Nanobody design notes: an ArsR family transcriptional regulator from Bacteroidota

One glutamate gives this site its character. It sits on a helix near the end of the target chain, its negative charge in the middle of a surface that is otherwise mostly greasy or neutral, and the starting nanobody reaches it from all three of its binding loops (CDRs). The target is an ArsR family transcriptional regulator from Bacteroidota, a family of DNA-binding proteins that often respond to metals. The sequence shown may be one domain of it.

Target sequence: MELLEVIKSLSNETRLNILKWLKDPYAHFPKEELSEEALELGVCVSDIAKKAGMSVPTVSDYLKTMAVANILIATRRGQWTYYKRNEQLLQELAMHIKNVL

Starting nanobody: QVQLVESGGGSVQAGGSLRLSCAASGKTSSIYAMGWFRQAPGKEREGVAALAKLSGITYYADSVKGRFTVSLDNAKNTVYLQMNSLKPEDTALYYCAATVSFTVRKLSVSEYDYWGQGTQVTVSA

Structure prediction before any mutation:
């Protein structure tokens, strides 16, 4: 995937907010929604949509776009999909922006 | 252009170790990432381990995590694959690969532009 498409996956205020929220789920999501699975797997689509104040389909499309760019890691457990940050790719992107661009 | 030359392949008994080397030459300053791939008989080529040159961040296939280590010697433009606790299923032709472009999936064959000719690793039971 080209770098431009990776950067485009972040070109929305809601997508940037999602990254911030997933960086510290305990600061942004109700504790009763953060099970041990959520610590390992991230936050499920419906909880992210609640936080964003947006419809599940709209937020699901944002999360899928970010996962195709490998910015987020999607994990399906049963009927639910969880998203967490891909910290390795985010670190590489930051280094690339600083030192190549 | 980037040229890649692998070495260090050979035969070893299960539980043994081998260290592969891949020396890069040519326009090596343009290399973004280097990776190791393998192809066993009757199988498709698959990613094993990779390293992003600038950040030093490493990536591993689940099947080799904890047993294989990829590292880079920047002064020699050489990437290494330390293979420990080898199993018969690790038997394959091992390829070194390099890309000059930002990549989002370091273990994907399609993201690499330059390839070595491969070095054989054989692990006997």
């Amino acid at each position: 995937m080209e770098l431009l498409e990776v950067i485009k996956s972040l070109s929305n205020e809601t997508r940037l907010n999602i990254l911030k929220w997933l960086k510290d789920p305990y600061a942004h999501f109700p504790k009763e929604e953060l099970s041990e699975e959520a610590l390992e797997l991230g936050v499920c689509v419906s909880d992210i949509a609640k936080k964003a104040g947006m419809s599940v389909p709209t937020v699901s499309d944002y999360l899928k776009t970010m996962a195709v760019a490998n910015i987020l890691i999607a994990t399906r457990r049963g009927q639910w999909t969880y998203y967490k940050r891909n910290e390795q790719l985010l670190q590489e992107l930051a280094m690339h922006i600083k030192n190549v661009l | 252009q980037v040229q890649l030359v692998e070495s260090g392949g050979g035969s070893v008994q299960a539980g043994g170790s081998l260290r592969l080397s891949c020396a890069a030459s040519g326009k090596t300053s343009s290399i973004y990432a280097m990776g190791w791939f393998r192809q066993a008989p009757g199988k498709e080529r698959e990613g094993v381990a990779a390293l992003a040159k600038l950040s030093g961040i490493t990536y591993y296939a689940d099947s080799v995590k904890g047993r294989f280590t990829v590292s880079l010697d920047n002064a020699k433009n050489t990437v290494y694959l330390q293979m420990n606790s080898l199993k018969p299923e690790d038997t394959a032709l091992y390829y070194c690969a390099a890309t000059v472009s930002f990549t989002v999936r370091k273990l994907s064959v399609s993201e690499y532009d330059y390839w070595g000719q491969g070095t054989q690793v054989t692990v006997s039971a």

Both chains are numbered sequentially from their first residue, so the nanobody numbers do not follow an antibody scheme. Structures and outcomes alike are computed, not measured: each effect comes from comparing the interface scores that a structure prediction model gives to two designs. Whether any of these designs binds in reality is unknown.

The glutamate is Glu92 of the target. Around it on the same helix lie Gln88, Leu89, Gln91, Leu93, Met95, His96, Asn99 and Val100. Beside them are the target's first residues, Met1 to Val6, and a short stretch from Ala67 to Asn70. In the starting nanobody, Tyr32 (CDR1) and Tyr59 (CDR2) hydrogen-bond to Glu92, and Lys106 (CDR3) forms a salt bridge with it. Phe102 (CDR3) lies across Leu3, Leu89, Glu92, Leu93 and His96, while the side chain of Arg105 hydrogen-bonds to the backbone of Ala67 and Val68. All mutations below are in the nanobody, and each is judged against the working design, the best so far.

The first design combines tyrosine 32 to isoleucine with threonine 58 to leucine. The pair is predicted to strengthen binding, and it becomes the working design. The contacts do not explain why. Tyr32 gives up its hydrogen bond to the target's Glu92, and Ile32 only grazes His96 and Val100. Thr58 had a backbone hydrogen bond to Gln88, where Leu58 makes just slight contact. The gain belongs to the pair, since neither mutation is tested alone.

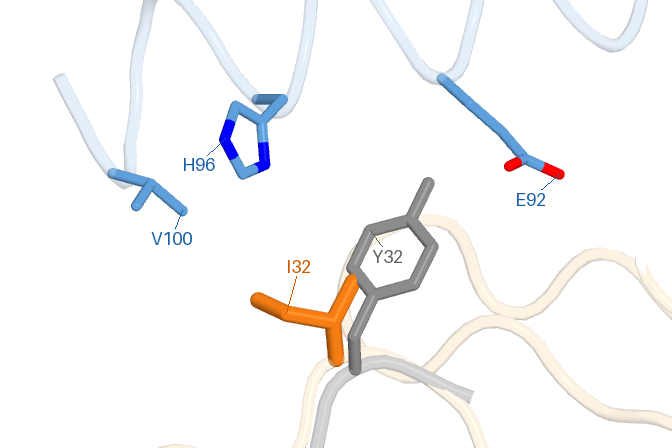
Tyrosine 32 to isoleucine, with the old side chain in gray, the new one in orange and the target's Glu92, His96 and Val100 in blue. Only one of the repeated predictions is pictured each time, with dashes for its possible hydrogen bonds; the description keeps to bonds found in a majority of the models.

Next comes phenylalanine 102 to tryptophan, in CDR3. This design is predicted to bind far worse, and the working design keeps Phe102. The phenylalanine packs against the target's Leu3, Leu89, Glu92, Leu93 and His96. With tryptophan the model no longer places the nanobody with confidence, so there are no new contacts to read. Tryptophan is larger, and may need room that its surroundings do not give.

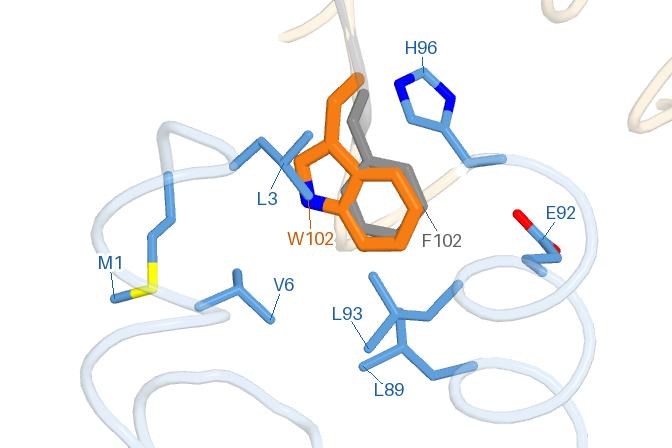
Phenylalanine 102 to tryptophan, near the target's Leu3, Leu89, Glu92, Leu93 and His96.

The same mutation, phenylalanine 102 to tryptophan, is now paired with valine 104 to threonine. The pair is favored by the calculation and is carried forward. Trp102 covers the same five target residues that Phe102 did. Thr104 keeps the backbone hydrogen bond to Asn70 and the packing on Met1, touches Val6 as well, and adds a side-chain hydrogen bond to the backbone of Met1. Since the tryptophan alone fares so differently, threonine 104 makes the difference in its presence, probably through the hydroxyl that valine lacks.

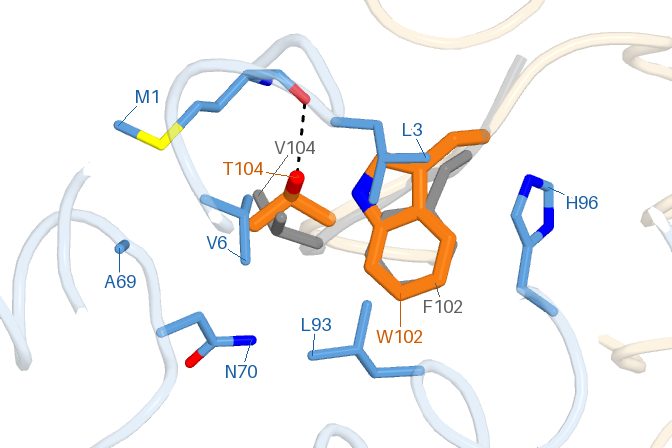
Phenylalanine 102 to tryptophan with valine 104 to threonine, near the target's Met1, Leu3, Val6, Asn70, Leu93 and His96.

In CDR2, serine 55 to leucine is combined with isoleucine 57 to proline. The design scores far below the working design and is set aside. Ser55 had been in slight contact with the target's Gln91, Glu92 and Met95, and Ile57 had packed on Gln88, Gln91 and Glu92. Neither replacement can be placed reliably. Proline's rigidity may disturb the loop, but the two mutations cannot be separated.

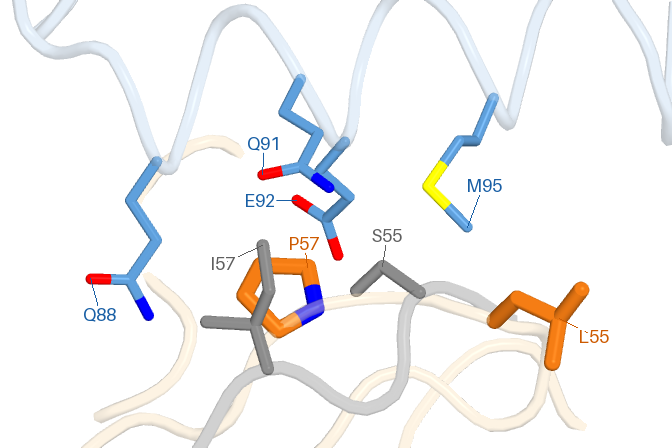
Serine 55 to leucine and isoleucine 57 to proline, near the target's Gln88, Gln91, Glu92 and Met95.

Leucine 54 to valine is a small trim in the same loop. It is predicted to be neutral, so the working design stays as it is, with Leu54. The leucine lightly touches the target's Met95, Asn99 and Val100; the valine packs on Met95 and Asn99. Both side chains are greasy and similar in size, which probably explains how little changes.

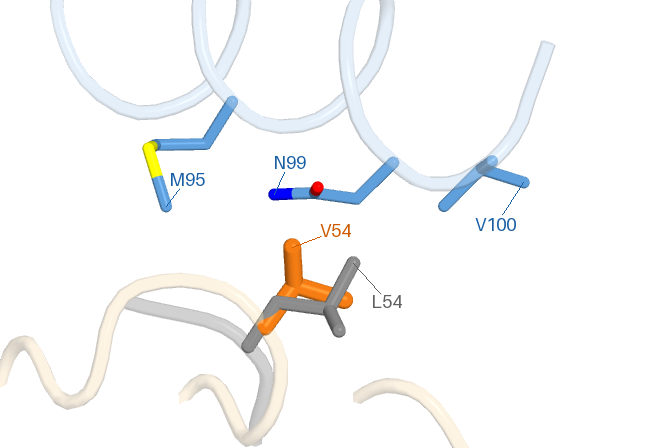
Leucine 54 to valine, near the target's Met95, Asn99 and Val100.

Another design joins alanine 52 to arginine with tryptophan 102 to methionine. It is predicted to be strongly deleterious, and neither mutation is kept. Ala52 makes only light contact with the target's Glu92, whereas Trp102 spreads over Leu3, Leu89, Glu92, Leu93 and His96. The predicted pose loses its confidence. Methionine has no aromatic ring, which may matter at so broad a contact, though the arginine could be equally to blame.

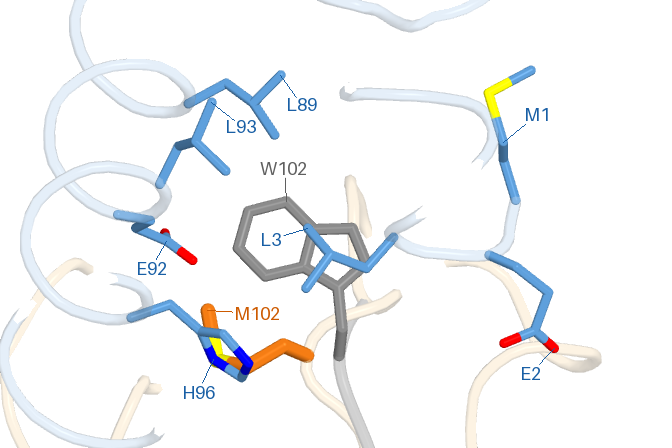
Tryptophan 102 to methionine, laid onto the earlier design's pose, near the target's Leu3, Leu89, Glu92, Leu93 and His96.

Serine 55 to arginine is tried alone. The calculation strongly disfavors it, and Ser55 stays. An arginine beside the target's Glu92 might look attractive on charge alone, yet the model finds no dependable placement for this design. The serine it replaces sits lightly against Gln91, Glu92 and Met95, so the likely problem is bulk where a small residue had fitted.

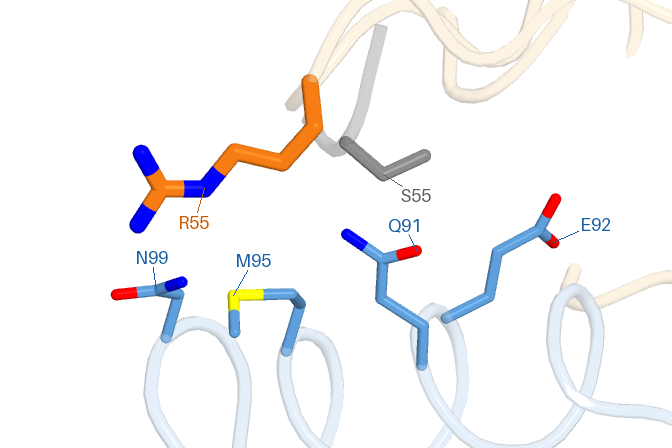
Serine 55 to arginine, near the target's Gln91, Glu92, Met95 and Asn99.

Tyrosine 59 to glutamine is combined with threonine 104 to proline. The pair is predicted to weaken binding greatly, and the working design is unchanged. Tyr59 packs on the target's Glu92 and hydrogen-bonds to it; Thr104 bonds to the Met1 backbone through its side chain and to Asn70 through its own backbone. No trustworthy pose remains to show what replaces these. Proline has no hydroxyl to offer Met1, one plausible part of a loss the two mutations share.

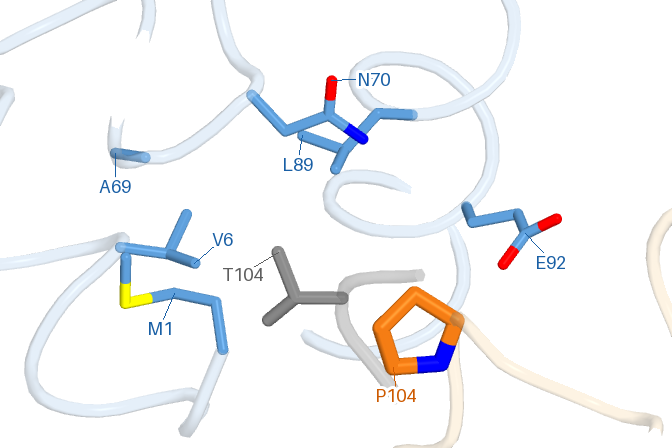
Threonine 104 to proline, near the target's Met1, Val6, Asn70 and Glu92.

Alanine 52 to serine changes a single residue by one hydroxyl group. It is predicted to be beneficial and joins the working design. Where Ala52 merely brushes the target's Glu92, Ser52 hydrogen-bonds to it, and this added bond is the likely reason. Nearby, Leu54 now packs on His96 and Val100, while Ile57 loses its packing on Glu92.

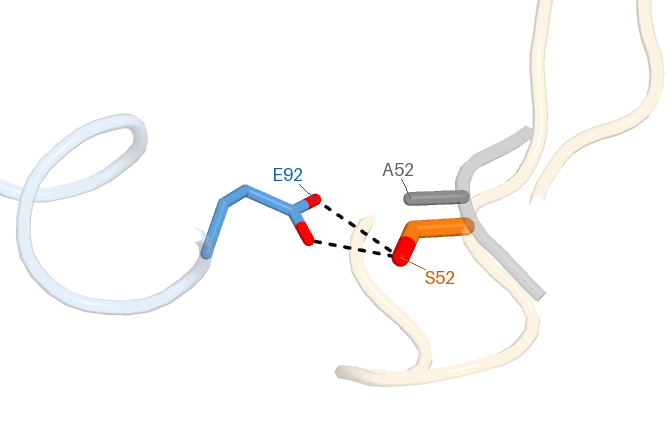
Alanine 52 to serine, beside the target's Glu92.

Serine 55 to aspartate now appears with threonine 103 to isoleucine. The design is predicted to bind far worse and is dropped. In the working design Ser55 hydrogen-bonds to the target's Glu92, and Thr103 lightly touches Leu89. The model offers no confident arrangement for the replacements. Aspartate would bring a second negative charge close to Glu92, a probable source of repulsion, but the isoleucine cannot be cleared here.

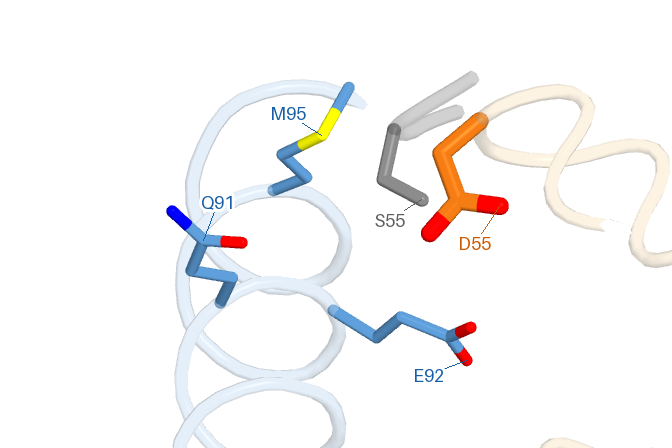
Serine 55 to aspartate, near the target's Gln91, Glu92 and Met95.

Three CDR2 mutations come together: serine 52 to leucine, leucine 54 to methionine and tyrosine 59 to phenylalanine. Their combination scores far below the working design, which keeps all three original residues. Ser52 and Tyr59 both hydrogen-bond to the target's Glu92, and Leu54 packs on His96 and Val100. The pose becomes too uncertain to interpret. Leucine and phenylalanine both lack the hydroxyls they replace, a likely handicap beside a charged residue, but no single mutation can be blamed.

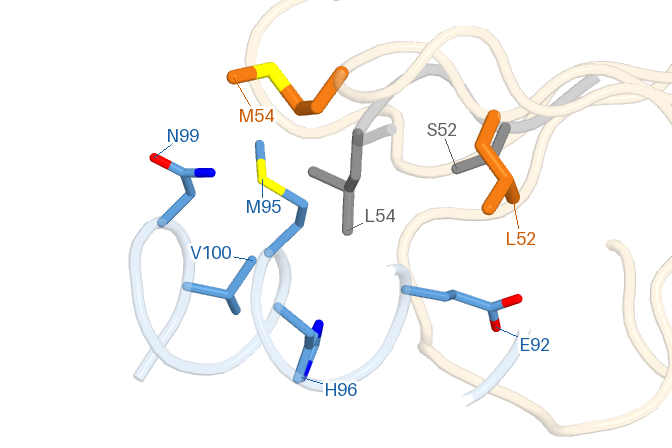
Serine 52 to leucine and leucine 54 to methionine, near the target's Glu92, Met95, His96, Asn99 and Val100.

The next design takes isoleucine 32 to tyrosine, leucine 54 to valine and threonine 99 to valine. Together they are predicted to strengthen binding, and all three are carried forward. Tyr32 hydrogen-bonds to the target's Glu92 and His96 and packs on His96, where Ile32 had barely reached the latter. Val54 packs on Val100 and gains a backbone hydrogen bond to Asn99. Residue 99 has no steady target contact before or after. Ser55 and Ile57 now pack on Glu92, though Tyr59 loses its packing there and Lys106 its salt bridge. Tyrosine's polar ring probably helps, but the gain belongs to the set.

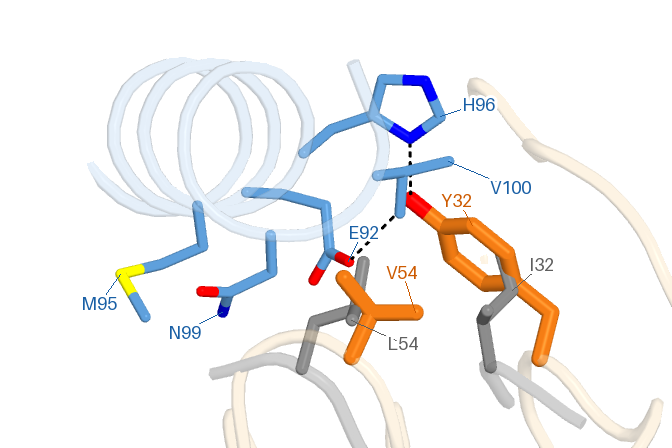
Isoleucine 32 to tyrosine and leucine 54 to valine, near the target's Glu92, Met95, His96, Asn99 and Val100.

Serine 52 to tyrosine is tested by itself. It is predicted to be highly deleterious, and Ser52 remains. The serine hydrogen-bonds to the target's Glu92. Tyrosine also carries a hydroxyl, yet its design has no well-defined pose, which suggests that size, not polarity, is the trouble.

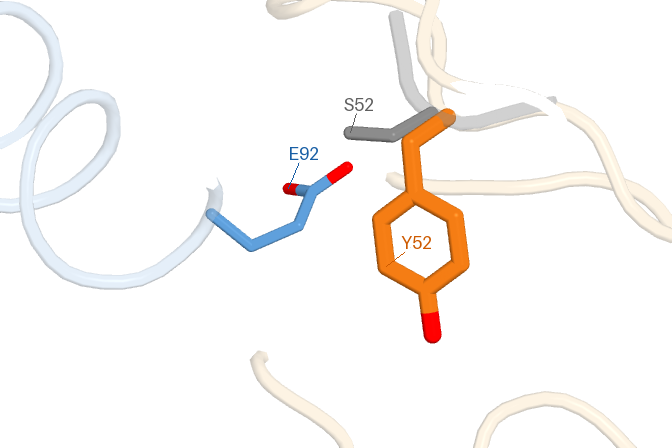
Serine 52 to tyrosine, beside the target's Glu92.

Serine 52 to alanine, valine 100 to threonine and tryptophan 102 to phenylalanine form another triple. The calculation strongly disfavors it, and the working design stands. This time the contacts can be read. Ala52 barely meets the target's Glu92, and Phe102 keeps Leu3, Leu89, Leu93 and His96 but not Glu92. Hydrogen bonds from Tyr32 to His96, Val54 to Asn99 and Ser55 to Glu92 also disappear. Lys106 regains its salt bridge with Glu92, and the nanobody's Glu111 bonds to the Met1 backbone, without rescuing the score. Residue 100 has no steady target contact either way. Fewer polar links to the helix may explain the drop, but the shares are unknown.

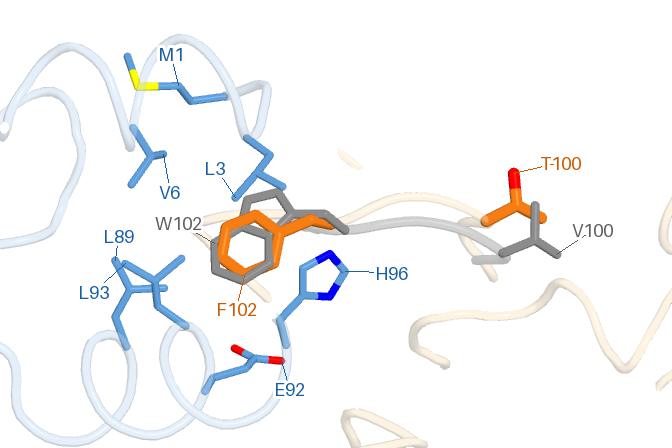
Tryptophan 102 to phenylalanine and valine 100 to threonine, near the target's Met1, Leu3, Leu89, Glu92, Leu93 and His96.

Tyrosine 32 to tryptophan, isoleucine 57 to methionine and tyrosine 59 to leucine are made at once. The design is predicted to bind far worse and goes no further. The two tyrosines hydrogen-bond to the target's Glu92, and Ile57 packs on Gln88, Gln91 and Glu92. No reliable pose survives the change. Leucine 59 cannot hydrogen-bond through its side chain, which may contribute, but the three effects are entangled.

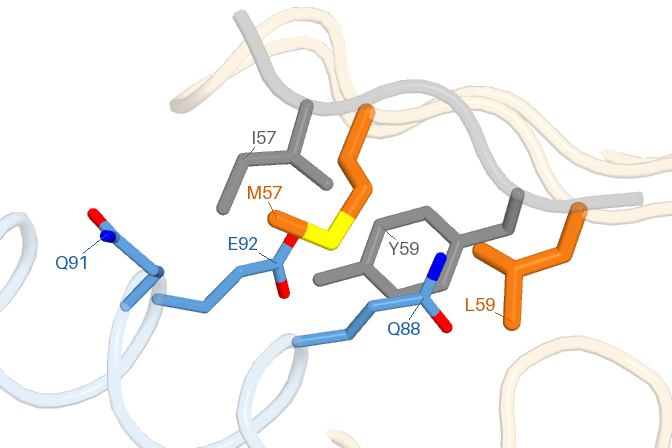
Isoleucine 57 to methionine and tyrosine 59 to leucine, near the target's Gln88, Gln91 and Glu92.

Serine 55 to aspartate returns, now without a partner. It is again predicted to be strongly deleterious, and Ser55 is retained. The serine hydrogen-bonds to the target's Glu92 and packs on Glu92 and Met95; with aspartate the placement is lost. Here the mutation acts alone, and repulsion between two negative charges is the simplest inference.

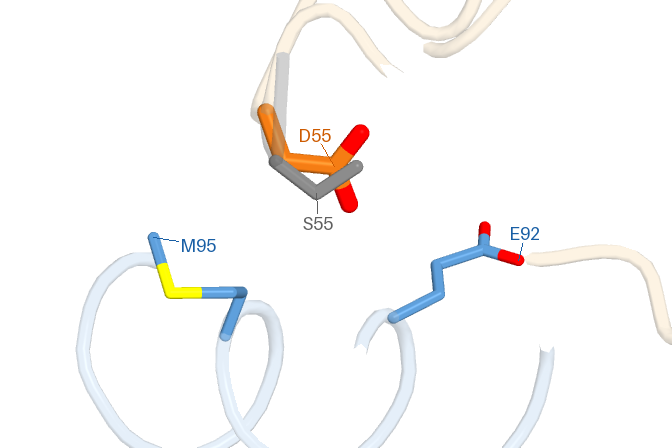
Serine 55 to aspartate, near the target's Glu92 and Met95.

Leucine 58 to serine, tyrosine 59 to asparagine and tryptophan 102 to lysine are combined. The triple scores far below the working design and is rejected. Leu58 holds the target's Gln88 by a backbone hydrogen bond, Tyr59 packs on Gln88 and bonds to Glu92, and Trp102 covers its five-residue patch. The model cannot settle the new interface. Lysine puts a charge where a broad aromatic ring had met several greasy residues, a plausible but unisolated cause.

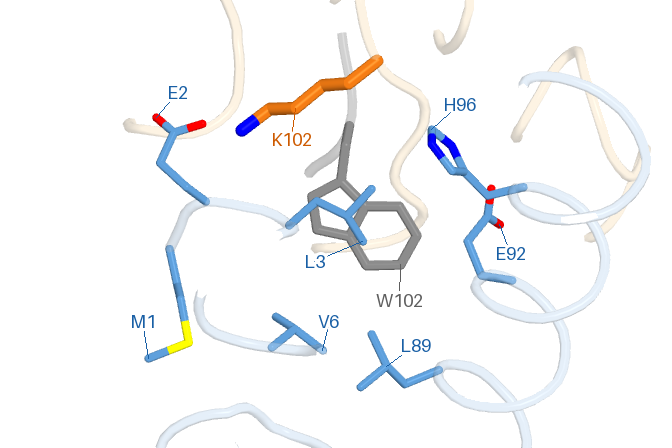
Tryptophan 102 to lysine, laid onto the earlier design's pose, near the target's Met1, Leu3, Leu89, Glu92 and His96.

Tyrosine 32 to arginine is paired with arginine 105 to tyrosine. The pair is predicted to weaken binding greatly, and both original residues stay. Tyr32 contacts the target's Glu92 and His96, while Arg105 bonds to the backbone of Ala67 and Val68 and to Asn70. No confident pose shows what follows. Tyrosine has fewer polar groups than arginine with which to hold several partners, so position 105 may suffer, but arginine 32 is equally suspect.

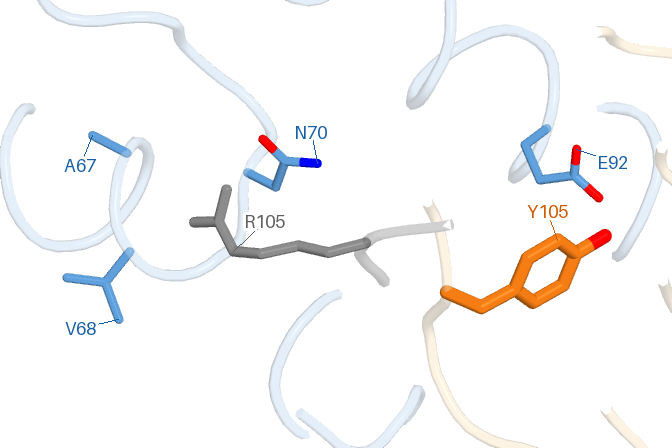
Arginine 105 to tyrosine, laid onto the earlier design's pose, near the target's Ala67, Val68 and Asn70.

Arginine 105 to glycine isolates that position. It is predicted to bind worse, a plain loss but not a collapse, and Arg105 is kept. Glycine has no side chain to replace the arginine's, and the contacts with the target's Ala67, Val68 and Asn70 vanish, the likely reason for the loss. Trp102 gains a hydrogen bond to the Met1 backbone, but Ile57 no longer packs on Gln88, nor Thr104 on Val6.

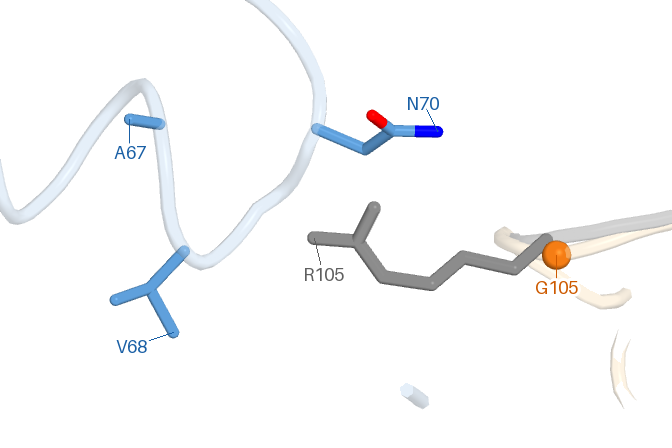
Arginine 105 to glycine, near the target's Ala67, Val68 and Asn70.

The best design overall is therefore the one that brought in Tyr32, Val54 and Val99. It differs from the starting nanobody by serine 52, valine 54, leucine 58, valine 99, tryptophan 102 and threonine 104; position 32 is back to its original tyrosine. It is predicted to bind far better than the start, with a confident modelled interface.

Final nanobody: QVQLVESGGGSVQAGGSLRLSCAASGKTSSIYAMGWFRQAPGKEREGVAALSKVSGILYYADSVKGRFTVSLDNAKNTVYLQMNSLKPEDTALYYCAAVVSWTTRKLSVSEYDYWGQGTQVTVSA

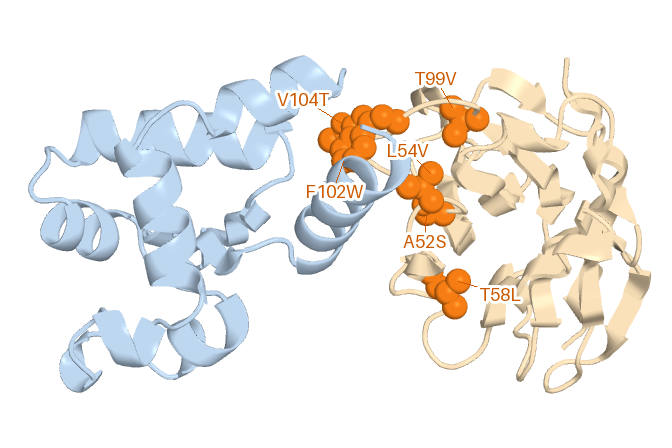
The whole final complex, with the target in pale blue, the nanobody in pale orange and the side chains that differ from the start as orange spheres.

What the predictions favor against this target is a ring of small or polar contacts around Glu92, anchored on either side. At position 52 they favor serine, small and able to hydrogen-bond; tyrosine fails alone, and arginine and leucine fail in combinations. Position 55 also wants serine: arginine and aspartate each fail alone, so neither added bulk nor a negative charge is advisable there. Tyrosine suits position 59, where every replacement fares badly, though always with other mutations. Tyrosine also suits position 32, but isoleucine was tolerated earlier, so that preference is softer.

Position 102 favors a broad aromatic side chain over the target's Leu3, Leu89, Leu93 and His96. Tryptophan works there with threonine 104, which also holds Met1 and Asn70, and the two are best treated as a pair. Arg105 is worth keeping for its hold on Ala67, Val68 and Asn70. Position 54 accepts leucine or valine, and isoleucine at 57 is the safe choice, since proline and methionine appear only in failed combinations. Leucine 58 meets Gln88 through its backbone, so its side-chain preference is uncertain, as is the value of valine 99, which has no steady contact with the target.